Scientist: The target is a pyridoxamine 5'-phosphate oxidase N-terminal domain-containing protein from Candidatus Schekmanbacteria.

Target sequence: MAKISAPKVTGGLKKAMEASGVRLKENLTSEKVEQAIIEYLDENNVLHLATVSKDSEPRATPIEYRNKGLTIYLFSEGGIKIINIKNNPKVSVSIASPYNRHKDYFGSRGLQIWGKAHVYTKKENPDVFRECLSVMQINENMLPSDFLFKVIKIEPDRGKYMDARKGFWSVTWVK

Starting minibinder: NDDNDWITDFAFLAIIRYYDKVKKDYPGVKLKVTASSLFKEFKKALAEGVKNPLAYVFKILKDDAERNM

Colleague: All the structures and effects on binding here are computed estimates, not measurements.

Scientist: Would Phe12Arg, in the binder's first helix, make it better?

Colleague: Probably not; it looks far worse. Phe12 rests against the target's nonpolar Phe75, Leu143, Pro144 and Phe149. Arginine gains a salt bridge to target Glu77 but leaves most of that patch, and binder Ile16 loses target Met142. A charge is probably a poor trade for that hydrophobic packing. The starting design remains the current lead.

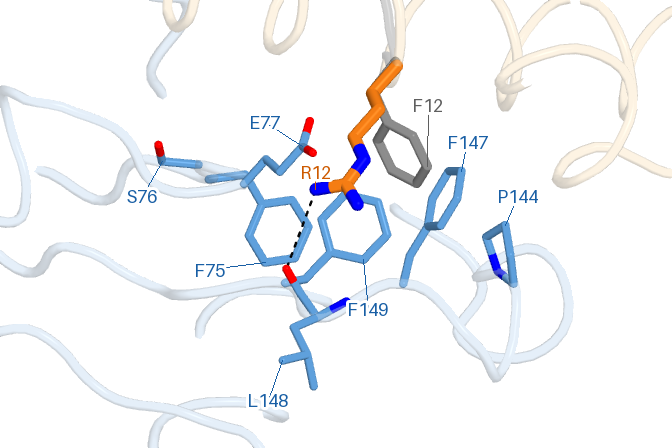
Phe12Arg near target Phe75, Glu77 and Phe149, with the old side chain gray, the new one orange and target residues blue. These views use one predicted model apiece and draw its polar contacts as dashes; the text counts only contacts that most of the models share.

Scientist: I'm thinking about Leu13Tyr in the first helix with Ser36His in the second. Worth it?

Colleague: Probably not; binding is predicted to fall. Tyr13 hydrogen-bonds to the backbone of target Phe75 but gives up leucine's contact with target Ile138. His36 reaches target Phe147 but loses serine's hydrogen bond to target Asp146. Either larger side chain could be responsible.

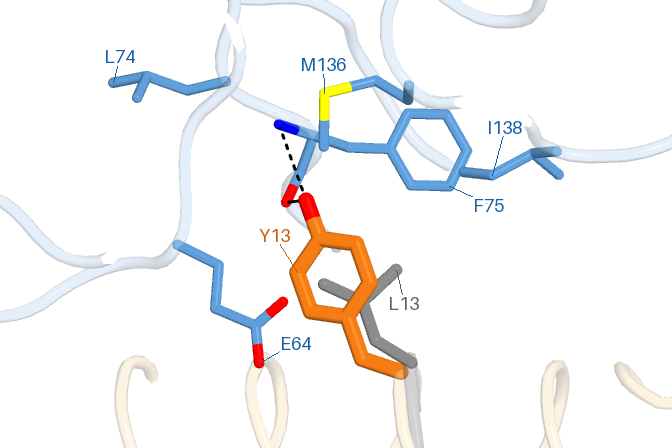
Leu13Tyr with target Glu64, Phe75, Met136 and Ile138.

Scientist: Do Asp9Val and Ile16Tyr, both in the first helix, weaken binding?

Colleague: Yes, the predicted loss is large. Asp9 hydrogen-bonds to target Ser76 and the Glu77 backbone and pairs with target Lys81, while Ile16 touches target Met142. Valine cannot supply those polar bonds. That is a plausible cause, but the pair yields no reliable bound structure to inspect.

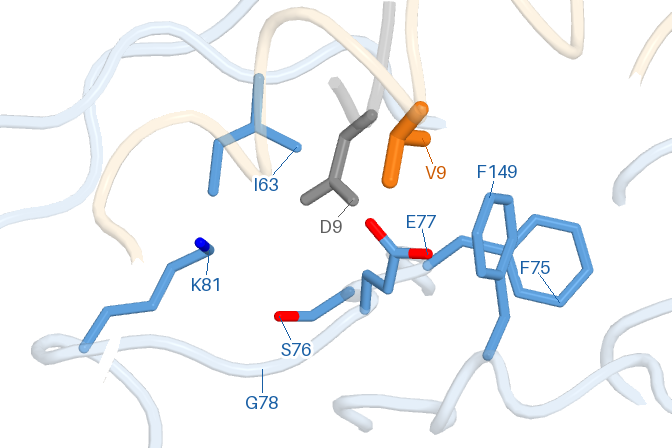
Asp9Val with target Ser76, Glu77 and Lys81.

Scientist: Does Leu13Phe with Arg17Lys, a helical turn apart, improve binding?

Colleague: No, predicted binding gets worse. Phe13 keeps leucine's contacts with target Glu64 and Ile138 and also meets Phe75. Lys17, though still positive, loses arginine's salt bridge to target Glu64. Arginine's reach may matter, although this round doesn't separate the changes.

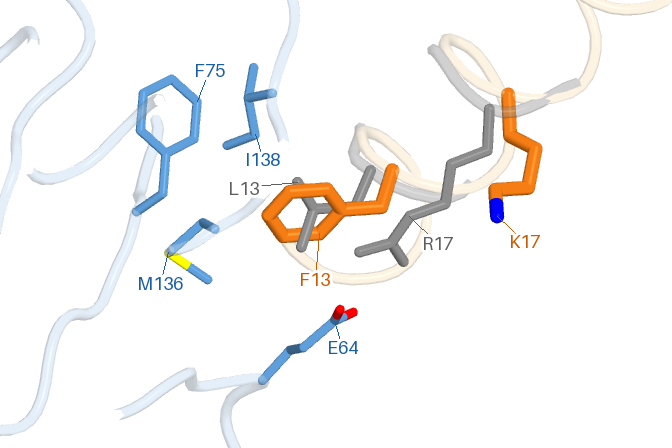
Leu13Phe and Arg17Lys with target Glu64, Phe75 and Ile138.

Scientist: What's your verdict on Arg17Tyr alone: a help, a hindrance, or neither?

Colleague: A predicted hindrance. The salt bridge to target Glu64 disappears, tyrosine only grazes target Gln137, and binder Leu13 loses target Ile138. Together with the lysine result, this suggests that the bridge is worth keeping.

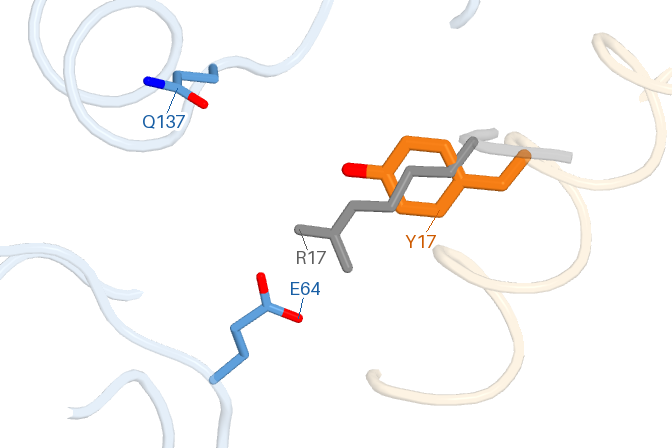
Arg17Tyr with target Glu64 and Gln137.

Scientist: Would Trp6Tyr in the first helix and Ala35Trp in the second make the binder better?

Colleague: Probably not; it looks much worse. Trp6 lies against target Pro62, and Ala35 just brushes target Met142 and Pro144. The variant can't be placed with confidence, so contacts don't tell us whether the smaller ring at 6 or the added bulk at 35 is responsible.

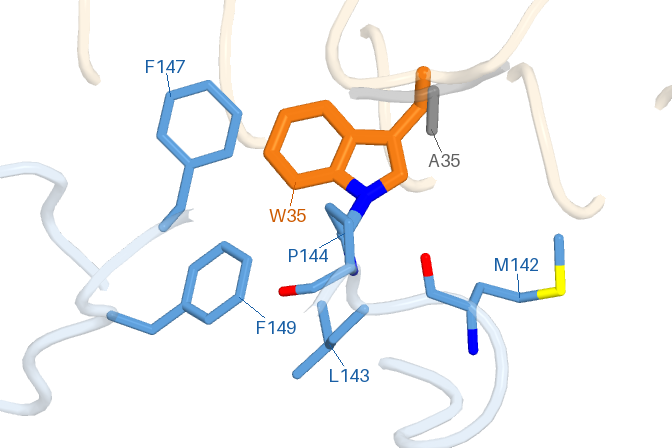
Ala35Trp with target Met142, Leu143 and Pro144.

Scientist: How about Asp9Arg for the binder? Worth it?

Colleague: Probably not; binding is predicted to fall sharply. No dependable pose emerges, but the change puts a positive charge where aspartate pairs with target Lys81 and accepts a backbone hydrogen bond from target Glu77. That site appears to favor a short, acidic side chain.

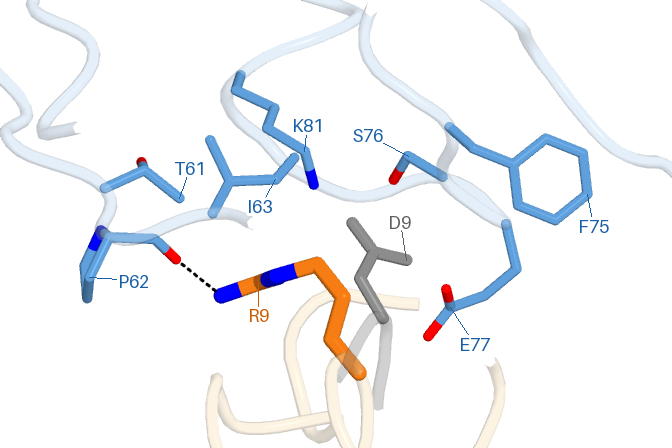
Asp9Arg with target Ser76, Glu77 and Lys81.

Scientist: Does Phe39Met, in the second helix, weaken binding?

Colleague: No, it is predicted to strengthen it. Phe39 touches target Glu77 and Phe147, whereas methionine settles among target Pro144, Phe147 and Phe149. A flexible, nonpolar chain may fit that patch better than a rigid ring. Binder Phe12 also shifts from target Phe75 and Phe149 to Phe147. This becomes the current lead.

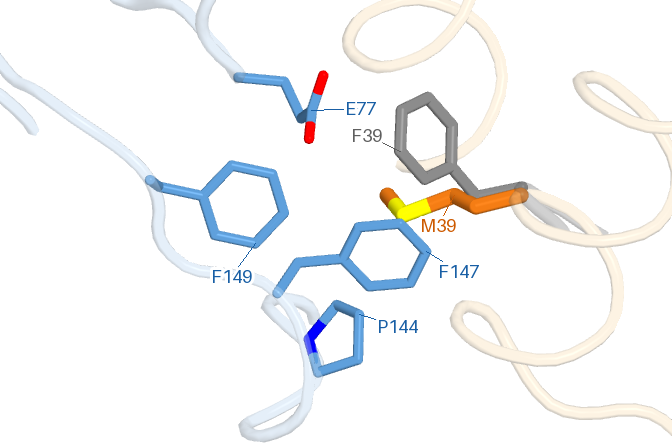
Phe39Met with target Glu77, Pro144, Phe147 and Phe149.

Scientist: Do Trp6Phe and Lys23Glu, both in the first helix, improve on that?

Colleague: No, modelled binding is worse. Phe6 keeps target Pro62 but loses Thr61, which tryptophan reaches in the current lead. Lys23 only skims target Met142, and Glu23 finds no lasting partner. The smaller ring may cover too little, though the charge reversal could also contribute.

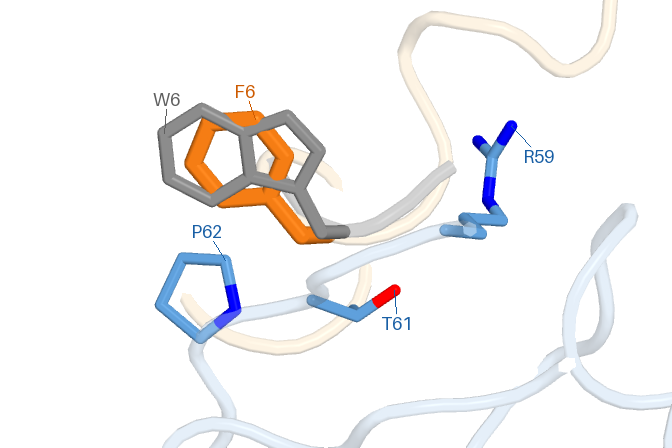
Trp6Phe with target Arg59, Thr61 and Pro62.

Scientist: Are Asp5Ser and Ser36Ala, one in each helix, a help, a hindrance, or neither?

Colleague: A help, by prediction. Ser5 gives up aspartate's salt bridges to target Arg59 and Lys81 for hydrogen bonds to Lys81 and the Gly78 backbone, while binder Asp3 pairs with target Arg59. Ala36 loses the hydrogen bond to target Asp146 but lies against target Leu143 and Pro144, its backbone bonding to that of Met142. Smaller residues may allow a closer fit. Both changes join the current lead.

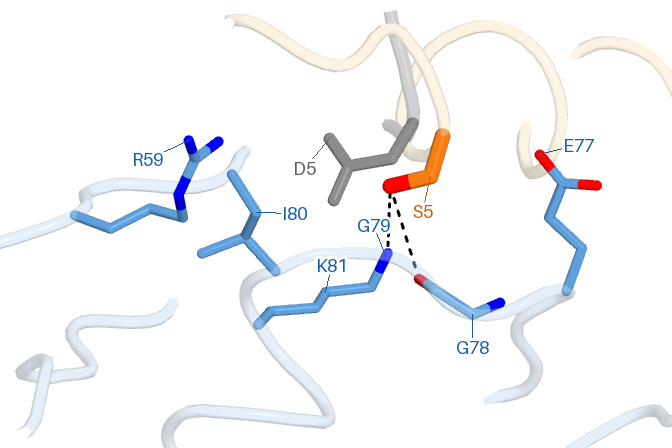
Asp5Ser with target Arg59, Gly78 and Lys81.

Scientist: Would Ile16Phe, in the first helix, make the binder better?

Colleague: Probably not; it looks worse. The ring keeps isoleucine's contact with target Met142 and adds Ile138 and Asn139 in the same loop. The contacts don't explain the decline, but they show that touching more of the target is no guarantee of improvement.

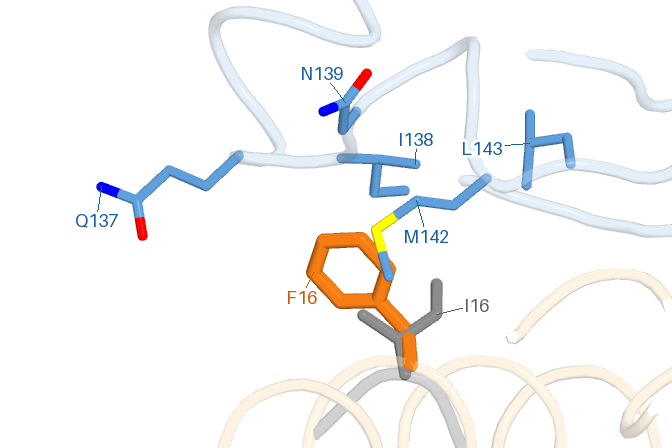
Ile16Phe with target Ile138, Asn139 and Met142.

Scientist: I'm considering Asp9Trp. Is it worthwhile?

Colleague: Probably not; a large drop in binding is predicted. Tryptophan reaches target Phe75, Ile138 and Phe149, abandoning aspartate's bonds to target Ser76, Glu77 and Lys81. Hydrophobic contact apparently cannot replace that polar network, which fits the valine and arginine rounds too.

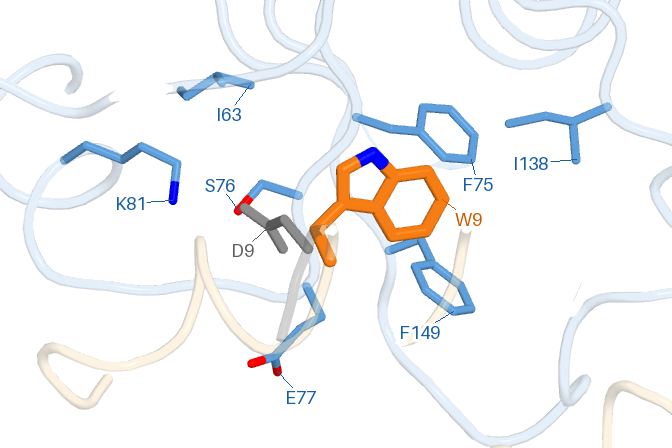
Asp9Trp with target Phe75, Ser76, Lys81, Ile138 and Phe149.

Scientist: Do Asp20Glu in the first helix and Ala35Leu in the second weaken binding?

Colleague: No, they are expected to strengthen it. Both old residues hardly reach the target. The longer Glu20 rests on target Met142, and Leu35 covers target Met142 and Pro144. Better coverage of this loop probably helps, though neither change can take sole credit. Both enter the current lead.

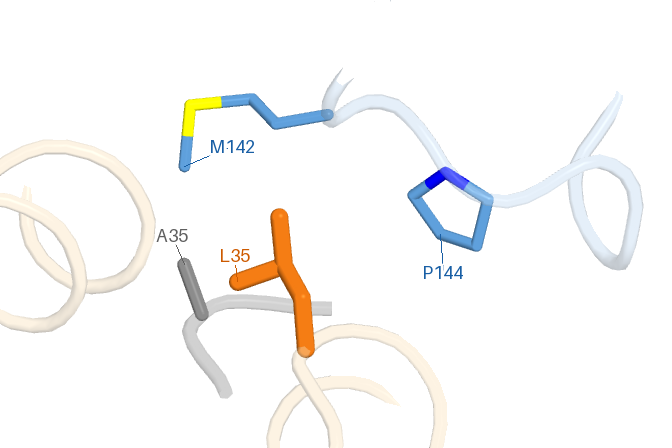
Ala35Leu with target Met142 and Pro144.

Scientist: Does Ala36Val, next door in the binder, improve binding?

Colleague: No, it makes predicted binding worse. Valine keeps alanine's contact with target Pro144 and adds Asp146. Its branched, nonpolar side chain may crowd the loop or shield that charge from water. Crowding would also fit the earlier histidine variant.

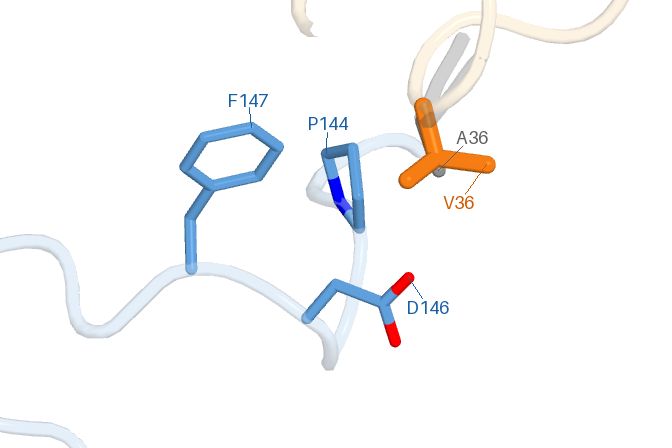
Ala36Val with target Pro144, Asp146 and Phe147.

Scientist: Could you give me your verdict on Leu35Gly with Lys43Arg, both in the second helix?

Colleague: A major hindrance, according to the prediction. Arg43 preserves lysine's salt bridge to target Glu77. Gly35 makes a backbone hydrogen bond to target Asp146 but loses leucine's hold on Met142 and Pro144, and binder Asp9 ends up near the like charge of target Glu77. Glycine, which also tends to loosen helices, is the likelier cause, but it isn't tested alone.

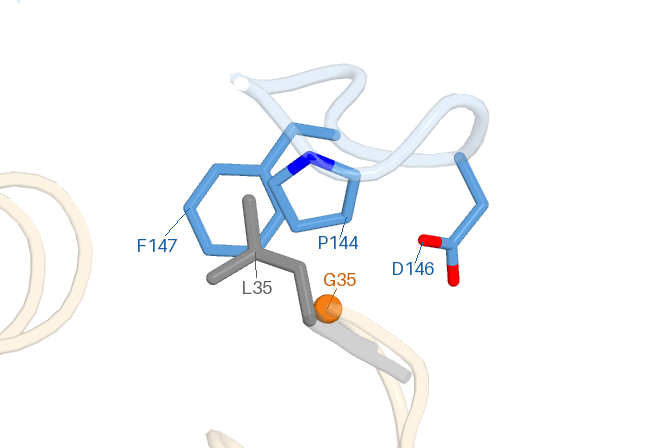
Leu35Gly with target Pro144, Asp146 and Phe147, the old binder overlaid on the new pose.

Scientist: Would Asp3Glu, in the binder's opening loop, and Ser5Tyr make it better?

Colleague: Probably not; it looks worse. Asp3 pairs with target Arg59 and hydrogen-bonds to the target's Ile80 backbone, while Glu3 holds no stable contact despite its identical charge. Tyr5 bonds to target Glu77, replacing serine's bonds to Gly78 and Lys81. Short side chains may suit both sites, though their effects aren't separated.

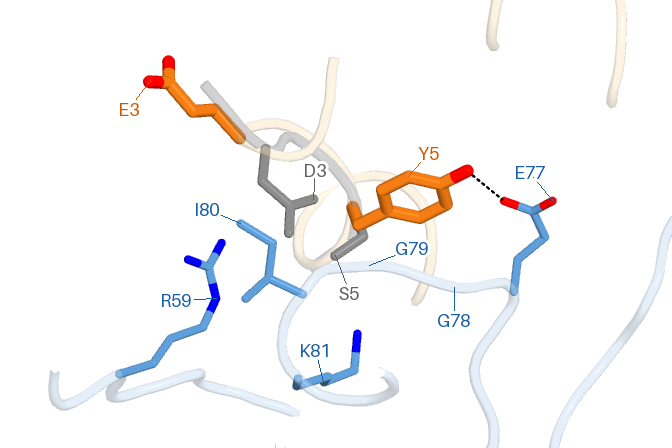
Ser5Tyr and Asp3Glu with target Arg59, Glu77, Gly78, Ile80 and Lys81.

Scientist: What about Asp3Gly with Trp6Val? Worth it?

Colleague: Probably not; binding is expected to fall. Gly3 lets go of target Arg59 and Ile80, although binder Asp2 takes over those bonds. Val6 still touches target Pro62, with a much smaller side chain, and binder Ser5 loses its hydrogen bond to target Lys81. Reduced coverage or a looser loop could explain it. The current lead stands.

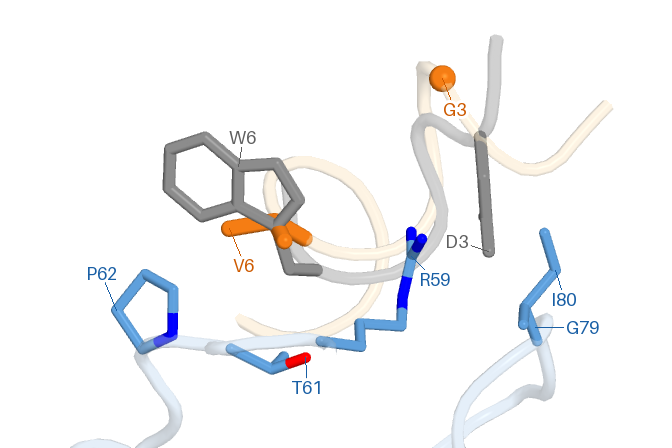
Trp6Val and Asp3Gly with target Arg59, Pro62 and Ile80.

Scientist: Which design comes out best overall?

Colleague: The one carrying Asp5Ser, Asp20Glu, Ala35Leu, Ser36Ala and Phe39Met. It is predicted to be far better than the start, with a confidently modelled interface.

Its sequence is: NDDNSWITDFAFLAIIRYYEKVKKDYPGVKLKVTLASLMKEFKKALAEGVKNPLAYVFKILKDDAERNM

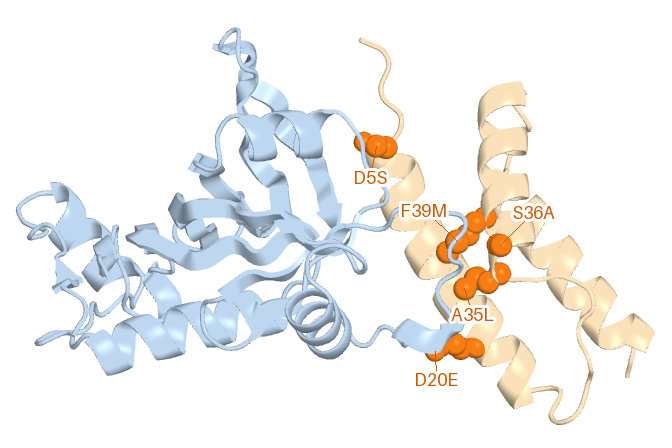
The whole final complex, with the target pale blue, the binder pale orange and side chains that differ from the start as orange spheres.

Scientist: So what does this target want from a binder?

Colleague: The predictions favor a polar anchor at binder Asp9, bonded to target Ser76, Glu77 and Lys81. Nearby, the binder's short Asp3 and Ser5 serve target Arg59 and the stretch from Gly78 to Lys81. Binder Arg17 is preferred opposite target Glu64, while binder Lys40 and Lys43 pair with target Asp146 and Glu77, though those lysines aren't tested individually.

They also favor well-fitted nonpolar side chains. Binder Trp6 and the unvaried Phe10 cover the area around target Pro62, and binder Leu13 and Ile16 meet target Phe75. Binder Phe12 and a flexible Met39 lie against target Phe147 and Phe149. Binder Tyr19, Glu20, Leu35 and a small Ala36 line the target's Met142 and Pro144.

Above all, the predictions argue against replacing binder Asp9 or putting arginine at 12. Glycine and tryptophan at 35 both appear in much poorer pairs, and extra bulk at 13, 16 or 36 or a smaller side chain at 6 also accompanies weaker predicted binding.